# Editing a minibinder against a DUF2294 family protein

The target was a DUF2294 family protein from Thermoleophilia.

Target sequence, possibly one domain of the protein: MQGADVPLEGPDLTEAISAAMIALYARVYDHDRTSAITYINEDVVVCILKDILTSEETRLVAEGLHGAVIDKRVAFQTETEDEFTAAIERLTQRRVVAFMSANQTSPGIASELFFLEPRDPAEPAVSALVDV

Starting binder sequence: MTKEEFKIIYDSFVKQLKIKFKKLMKNKKNDPEVKKLMKRYLKIYEVFKKLAKKYGVPTEDDPDLDIYLKLISEN

Modelled complex:
Amino acid sequence: MQGADVPLEGPDLTEAISAAMIALYARVYDHDRTSAITYINEDVVVCILKDILTSEETRLVAEGLHGAVIDKRVAFQTETEDEFTAAIERLTQRRVVAFMSANQTSPGIASELFFLEPRDPAEPAVSALVDV
Amino acid sequence: MTKEEFKIIYDSFVKQLKIKFKKLMKNKKNDPEVKKLMKRYLKIYEVFKKLAKKYGVPTEDDPDLDIYLKLISEN
């Protein structure tokens, strides 16, 4: 048992989420300039990814084929939903009960959006589960 | 993150949310589970509005979303 694995909070948590989302994007797209910023407000996680388009996708958008680029990005997000939600559940120690994505090509920006199951105030904190 | 970048993100989110609600209501408009899911997406929307205020992006009531908000809050 790794007794040093305390749940992340605050900026450490949002940075870890951003890194995880960037890593999931990088697995499929050969493009290393993607950056992310994560906001957590109560039961909501918002991760915004910027500079998401590859050089090829940027060219396709310039040729008017932005719909095809959006369709492929939506397919990626749909096929990867379980990995997105599992990463959030691992890092937050909370269940994801809604997931939504949004995409833009001019500029290339995506949002990965999560609603977490609200905590029951009578139950122990998530860190108590790790200690058990 | 600039104000202009966040405005693009905010507008994209609102557009996508309206599409998602339209689909959900069309398929199962009286389903309690659909209403529960819509409430979860509305919580995300509330957070986006707070972020918009932080970045100085004006948020105005959206008449299409207001209809869904009213339907959900009435049961």

Nothing here was measured, and every structure and outcome is a computed prediction.

Step 1. The starting binder received E4K, I9V and I44V together. In helix 1, E4 had no steady target contact and I9 touched target I48 and I109, while I44 in helix 2 lay against target V44, L113 and F115. The binder with these replacements was predicted to underperform the start, which remained the working design. The shorter valines lost target I109 at position 9 and F115 at position 44. Thinner hydrophobic packing was a plausible cause, though this step could not separate the three replacements.

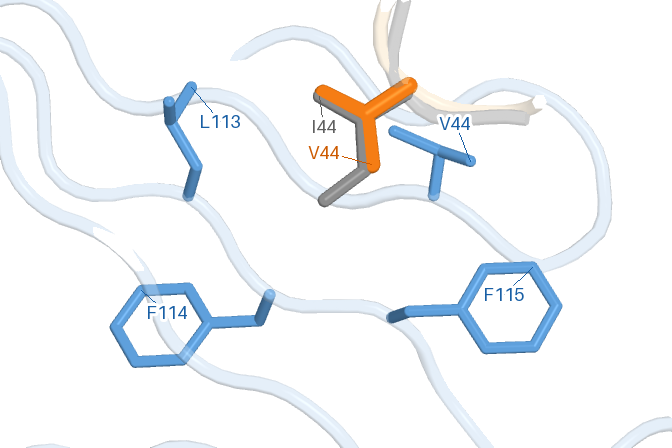
I44V beside target V44, L113, F114 and F115, with the old side chain gray, the new one orange and target residues blue. Only one of the repeated predictions is pictured each time, with dashes for its possible hydrogen bonds; the text follows the consensus of the predictions, so the two can differ.

Step 2. E5S replaced the helix 1 glutamate that formed a salt bridge with target K50. What it produced was far weaker predicted binding, and it was dropped. The variant could not be placed reliably on the target. Serine is short and uncharged, so losing the pairing with the lysine was the likely problem.

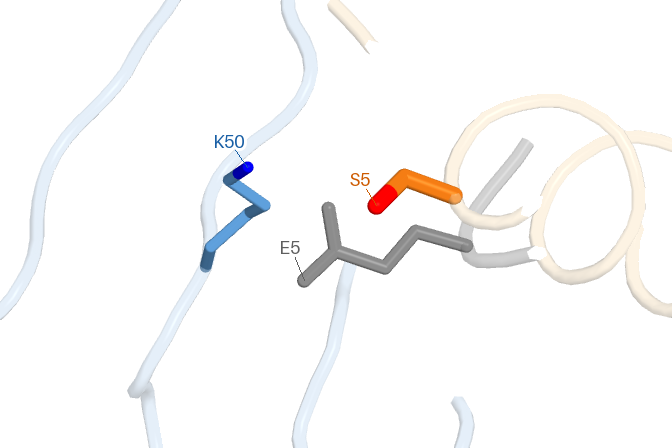
E5S shown with target K50.

Step 3. L51E changed a helix 2 leucine that rested on target Y39 and V46. This variant lost a great deal of predicted affinity and was discarded. No dependable bound arrangement emerged, probably because a charged glutamate is costly to bury against an aromatic ring and a valine.

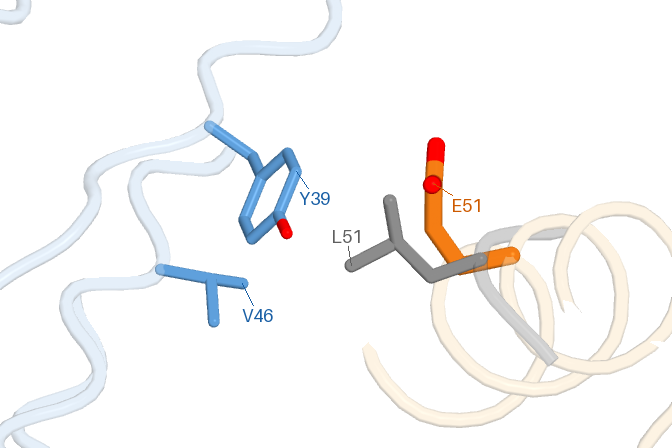
L51E laid onto the earlier design's pose, beside target Y39 and V46.

Step 4. K43E reversed the charge of a helix 2 lysine that leaned on target F115. The variant was predicted to be much less able to bind, so lysine stayed. Its position on the target was uncertain. Lysine's long hydrocarbon stem can cover an aromatic ring, and the shorter, negative glutamate may have been a poor substitute.

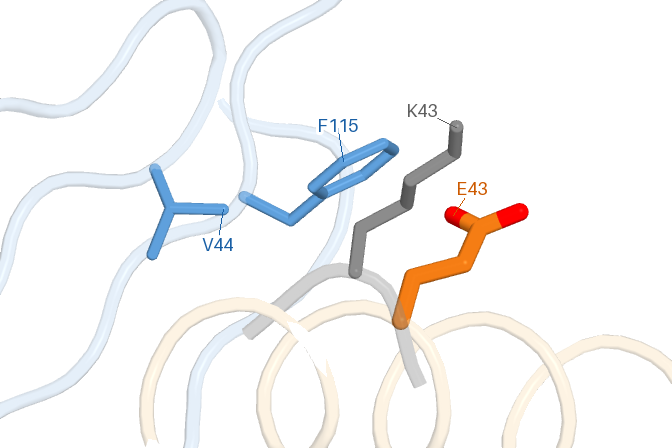
K43E shown with target V44 and F115.

Step 5. I44V was tried alone, trimming the binder isoleucine that touched target V44, L113 and F115. The prediction was that this greatly weakened binding, and it was rejected. No trustworthy complex emerged, which suggested that a single methyl group mattered to the fit. The contacts did not explain why the penalty was larger than in step 1, which included the same replacement.

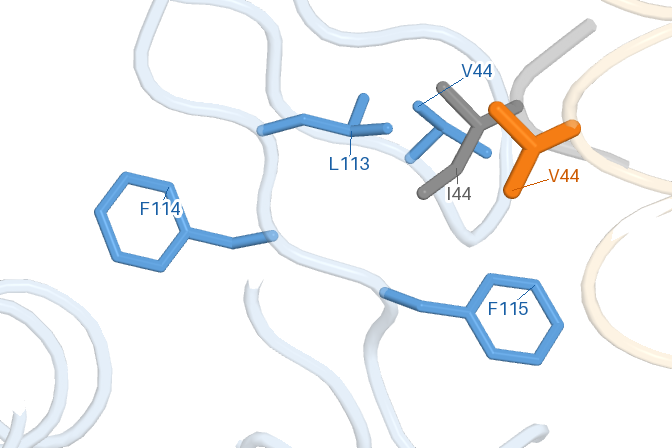
Binder I44V shown with target V44, L113, F114 and F115.

Step 6. K50L replaced the binder's own K50, a helix 2 residue that only grazed target N41. The binder with K50L was predicted to outbind the working design and took its place. Leucine made equally faint contact with N41, so the interface offered no clear explanation. It may have helped the binder's helix or internal packing.

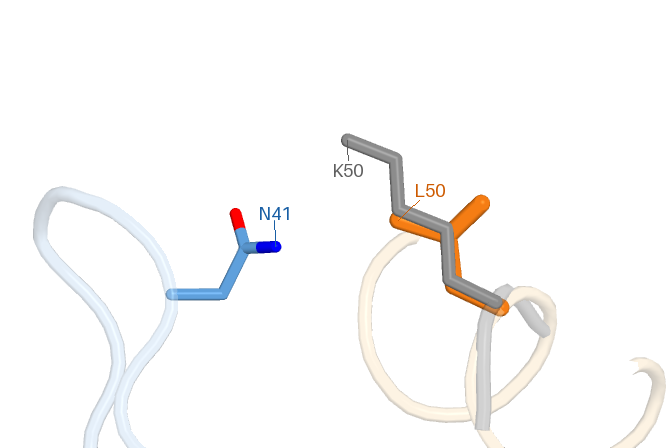
Binder K50L shown with target N41.

Step 7. I8A shortened a helix 1 side chain that lay against target Q104 and P107. The result was tighter predicted binding, and I8A joined K50L in the working design. A8 gave up P107 but still touched Q104 and added a backbone hydrogen bond to it. Nearby, binder S12 also hydrogen bonded to target Q104 and binder I9 reached target N103, although binder Q16 lost target A102. The small, helix-friendly alanine seemed to let the helix settle closer to this strand.

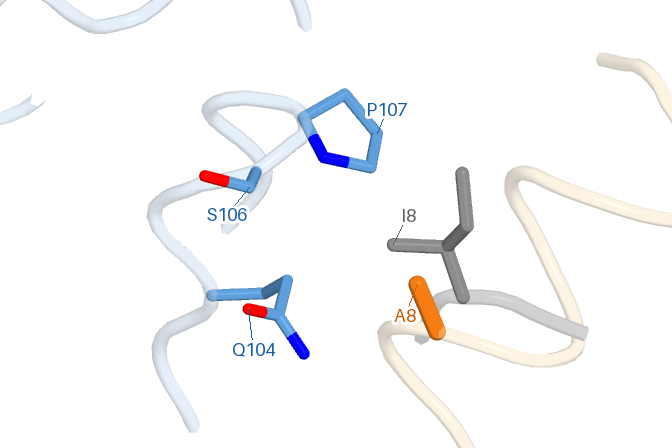
I8A shown with target Q104, S106 and P107.

Step 8. L51I swapped the binder leucine on target Y39 and V46 for its isomer. The variant kept roughly the same predicted affinity and was not adopted. Isoleucine held both contacts. Binder Q16 gained target M100 and binder F48 gained target I48, while A8 lost its backbone hydrogen bond. Set beside L51E, this suggested that hydrophobic character mattered more here than exact branching.

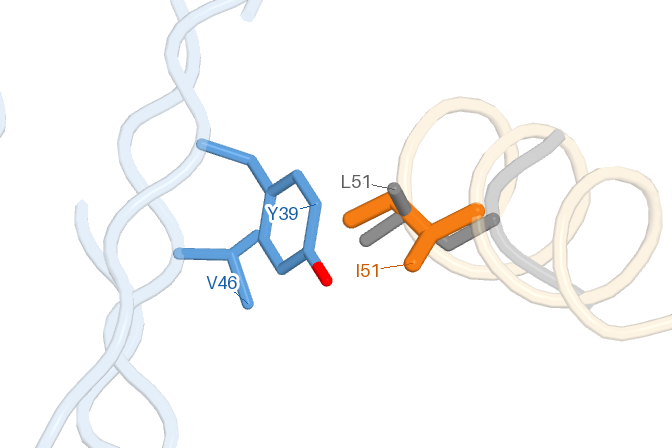
L51I shown with target Y39 and V46.

Step 9. R40K altered a helix 2 arginine that touched target V97, A98 and F115 and hydrogen bonded to the V97 backbone. The variant was expected to be about as able to bind as the working design, which kept its arginine. Lysine retained V97 and F115 but lost A98 and the hydrogen bond, so neither appeared essential.

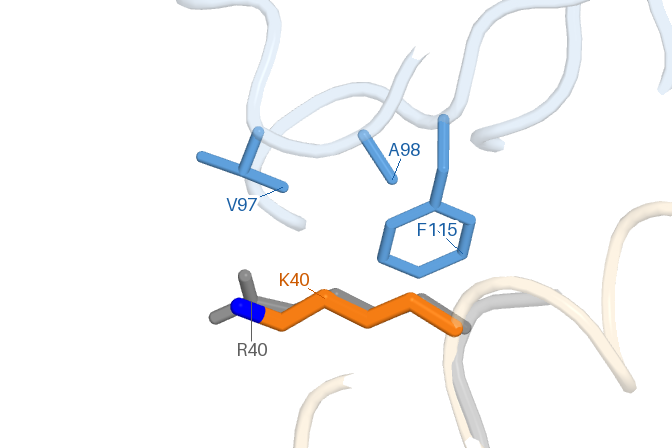
R40K shown with target V97, A98 and F115.

Step 10. R40Y put an aromatic ring in place of the same arginine, beside target V97, A98 and F115. The prediction was that binding stayed about the same, and the replacement was not kept. Tyrosine covered those residues without the backbone hydrogen bond, and binder L37 settled against target A98. Packing may have made up for the missing polar contact.

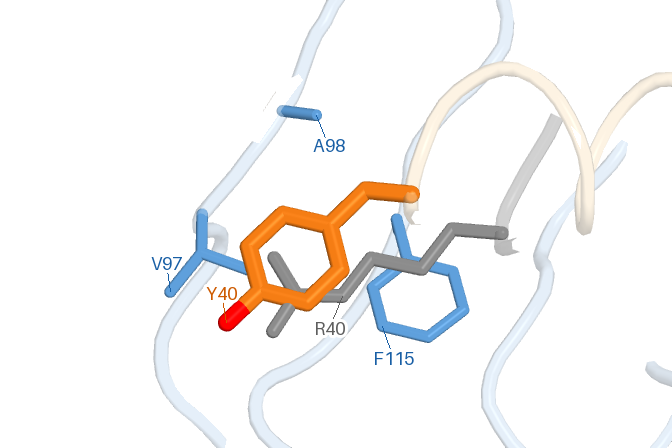
R40Y shown with target V97, A98 and F115.

Step 11. K36Y replaced a helix 2 lysine with no lasting target contact. The binder with K36Y was predicted to underperform the working design and was set aside. Tyrosine found no steady partner either, and binder R40 lost its hydrogen bond to target V97. Since steps 9 and 10 had shed that bond without clear cost, the contacts did not fully explain the decline.

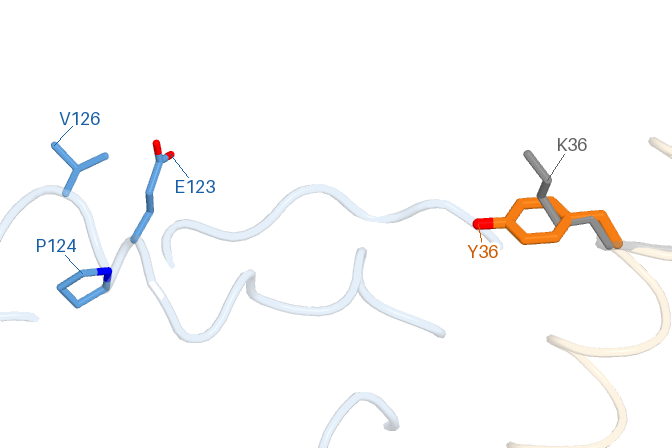
K36Y shown with target E123, P124 and V126.

Step 12. K36V exchanged that same unengaged lysine for a small hydrophobic residue. What it produced was essentially unaltered predicted binding, and the working design stood. Valine also made no steady target contact. Removing the positive charge was therefore unlikely to be what had hurt K36Y.

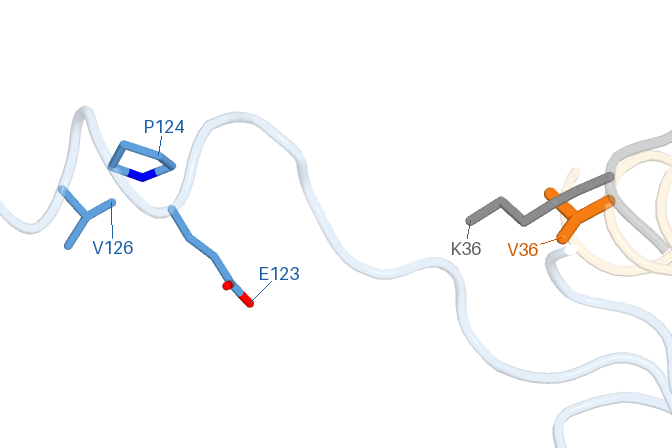
K36V shown with target E123, P124 and V126.

Step 13. K36Q put a neutral, polar side chain in place of the lysine, which still had no regular target partner. The variant roughly kept its computed affinity and was not carried forward. Glutamine formed no lasting contact. With lysine, valine and glutamine all tolerated, the earlier penalty looked specific to tyrosine, perhaps an indirect effect of its bulk.

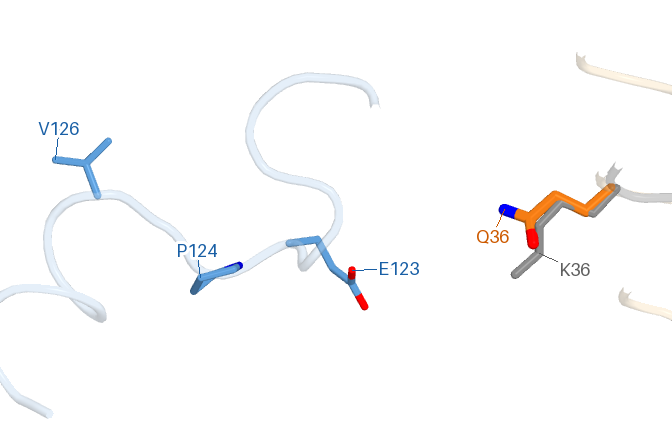
K36Q shown with target E123, P124 and V126.

Step 14. A8G, K36Y and L51I came together. Binder A8 touched and hydrogen bonded to target Q104, K36 had no steady partner, and L51 sat on target Y39 and V46. The variant was predicted to be less able to bind and was dropped. I51 kept its contacts and Y36 made none that lasted, but G8 only brushed Q104. Binder S12 lost its hydrogen bond to Q104 as I9 gained a backbone one, and R40 lost target A98 and its bond to V97. Glycine may have loosened helix 1, although K36Y had already been unfavorable alone.

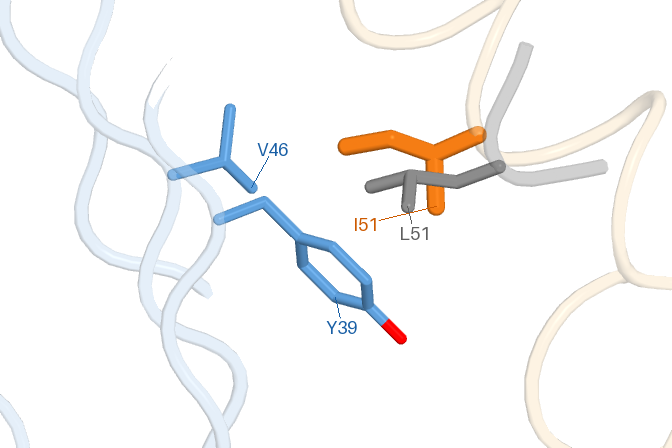
L51I, one of this step's replacements, shown with target Y39 and V46.

Step 15. F6D replaced the helix 1 phenylalanine that covered target I48. The prediction was that this sharply weakened binding, and it was rejected. The variant had no convincing placement on the target. A short, charged aspartate presumably could not supply the nonpolar surface that suits an isoleucine.

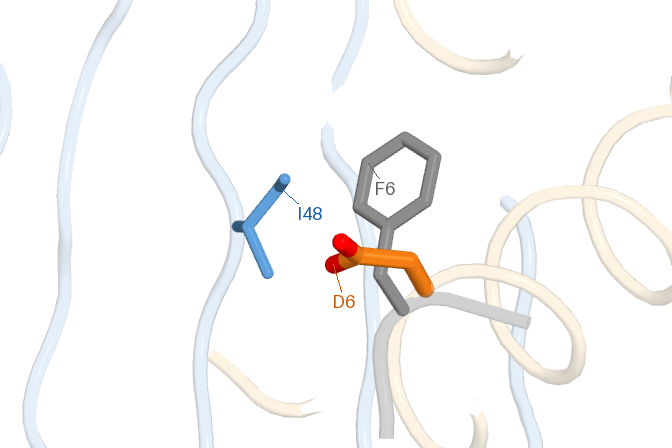
F6D shown with target I48.

Step 16. D31I, L37Q and F48Y were combined. Binder D31 sat in a loop without steady target contact, while in helix 2, L37 skimmed target V97 and A98 and F48 pressed on target V46 and L113. This binder was predicted to roughly match the working design and was not adopted. I31 remained unengaged, Q37 hydrogen bonded to the V97 backbone, and Y48 kept its packing while hydrogen bonding to target S111. Binder Q16 regained target A102, and A8 lost its backbone bond. The new hydrogen bonds may only have repaid the cost of taking polar groups out of water.

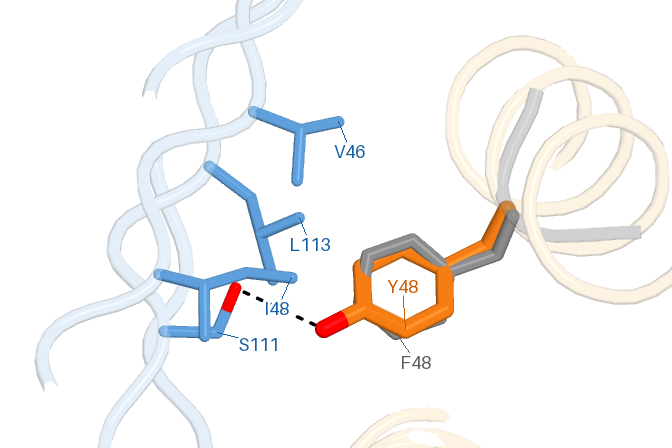
F48Y shown with target V46, I48, S111 and L113.

Step 17. M1I was paired with R40Y and L51I. Binder M1, in the opening loop, touched target I48 and K50, R40 met target V97, A98 and F115, and L51 met target Y39 and V46. The combination produced weaker predicted binding and was discarded. I1 kept I48 but lost K50, Y40 packed without the arginine's hydrogen bond, and I51 held its contacts. Binder E5 and A8 both gained target P107. M1I was the natural suspect because the others had been neutral alone, but it was never isolated.

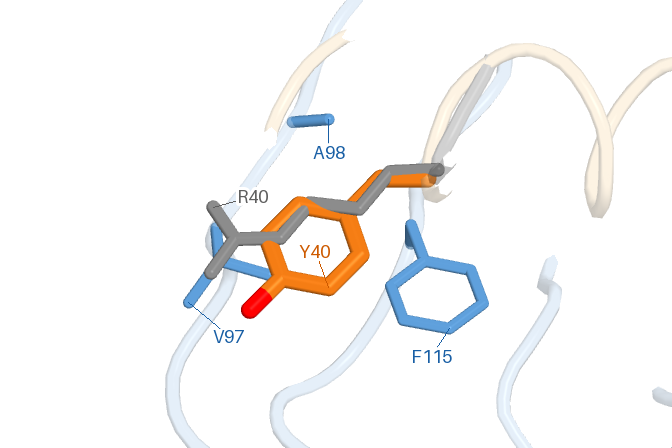
R40Y, one of this step's replacements, shown with target V97, A98 and F115.

Step 18. F6M, I9A and D61P were made together. Binder F6 rested on target I48, I9 by then touched target A102, N103, I109, A110 and S111, and loop residue D61 had no steady partner. The variant gained predicted affinity and became the working design. M6 reached target Y39 as well as I48, A9 touched I48, and P61 stayed unengaged. Binder M1, A8 and Q16 picked up target I37, P107 and M100, respectively, while the hydrogen bonds from A8 and S12 to the target's N103 and Q104 stretch disappeared. Flexible methionine and small alanine may have let helix 1 repack more comfortably, and proline may have stiffened the loop, but none could be credited alone.

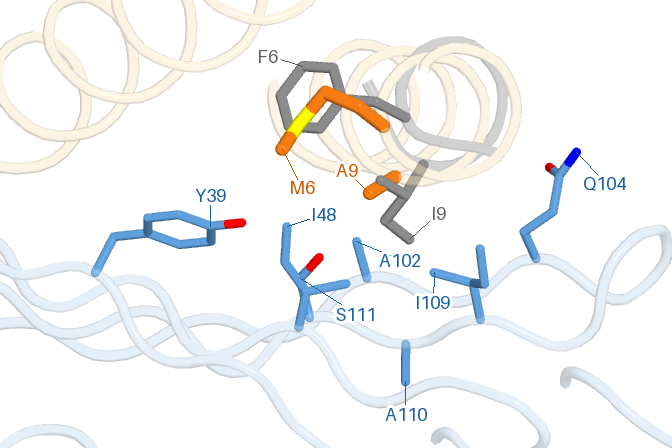
I9A and F6M shown with target Y39, I48, A102, Q104, I109, A110 and S111.

Step 19. R40Y was tried on the new working design, where the arginine still touched target V97, A98 and F115 and bonded to the V97 backbone. The variant was expected to be about as able to bind, and arginine stayed. Tyrosine again kept the packing without the hydrogen bond, supporting the idea that this position mainly supplied surface coverage.

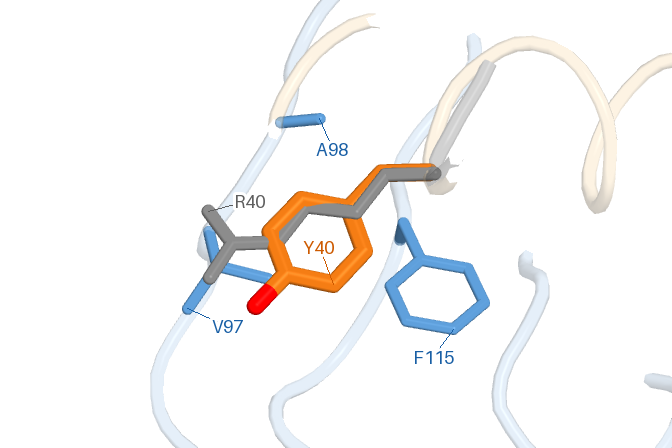
R40Y beside target V97, A98 and F115.

The best design overall came from step 18. It carried F6M, I8A, I9A, K50L and D61P, had a confidently modelled interface, and was predicted to bind far better than the start.

Final binder sequence: MTKEEMKAAYDSFVKQLKIKFKKLMKNKKNDPEVKKLMKRYLKIYEVFKLLAKKYGVPTEPDPDLDIYLKLISEN

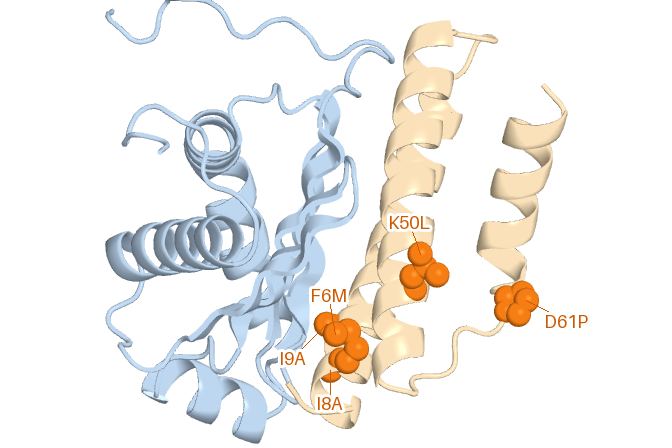
The whole final complex, with the target pale blue, the binder pale orange and side chains that differ from the start as orange spheres.

The predictions favored two helices laid across the target's largely hydrophobic strands. On helix 2, they favored a full isoleucine at 44 against target V44, L113 and F115, leucine or isoleucine at 51 against target Y39 and V46, and lysine over glutamate at 43. Position 40 accepted arginine, lysine or tyrosine, and position 48 packed with either phenylalanine or tyrosine. Leucine was preferred to lysine at 50 despite its marginal contact. Binder F13, L17 and Y41 around target M100, along with V47 and Y55, also lined the interface but were never varied.

On helix 1, the predictions favored glutamate at 5 opposite target K50, a hydrophobic residue at 6 over target I48, and alanine at 8. Methionine at 6 and alanine at 9 were favored as a package with proline at 61. The changes to avoid were acidic residues at 6, 43 or 51, removing the salt bridge at 5, trimming I44, and tyrosine at 36. Extra hydrogen bonds did not reliably raise predicted affinity, and the target appeared to prefer well-fitted nonpolar side chains supported by a well-placed charge pair.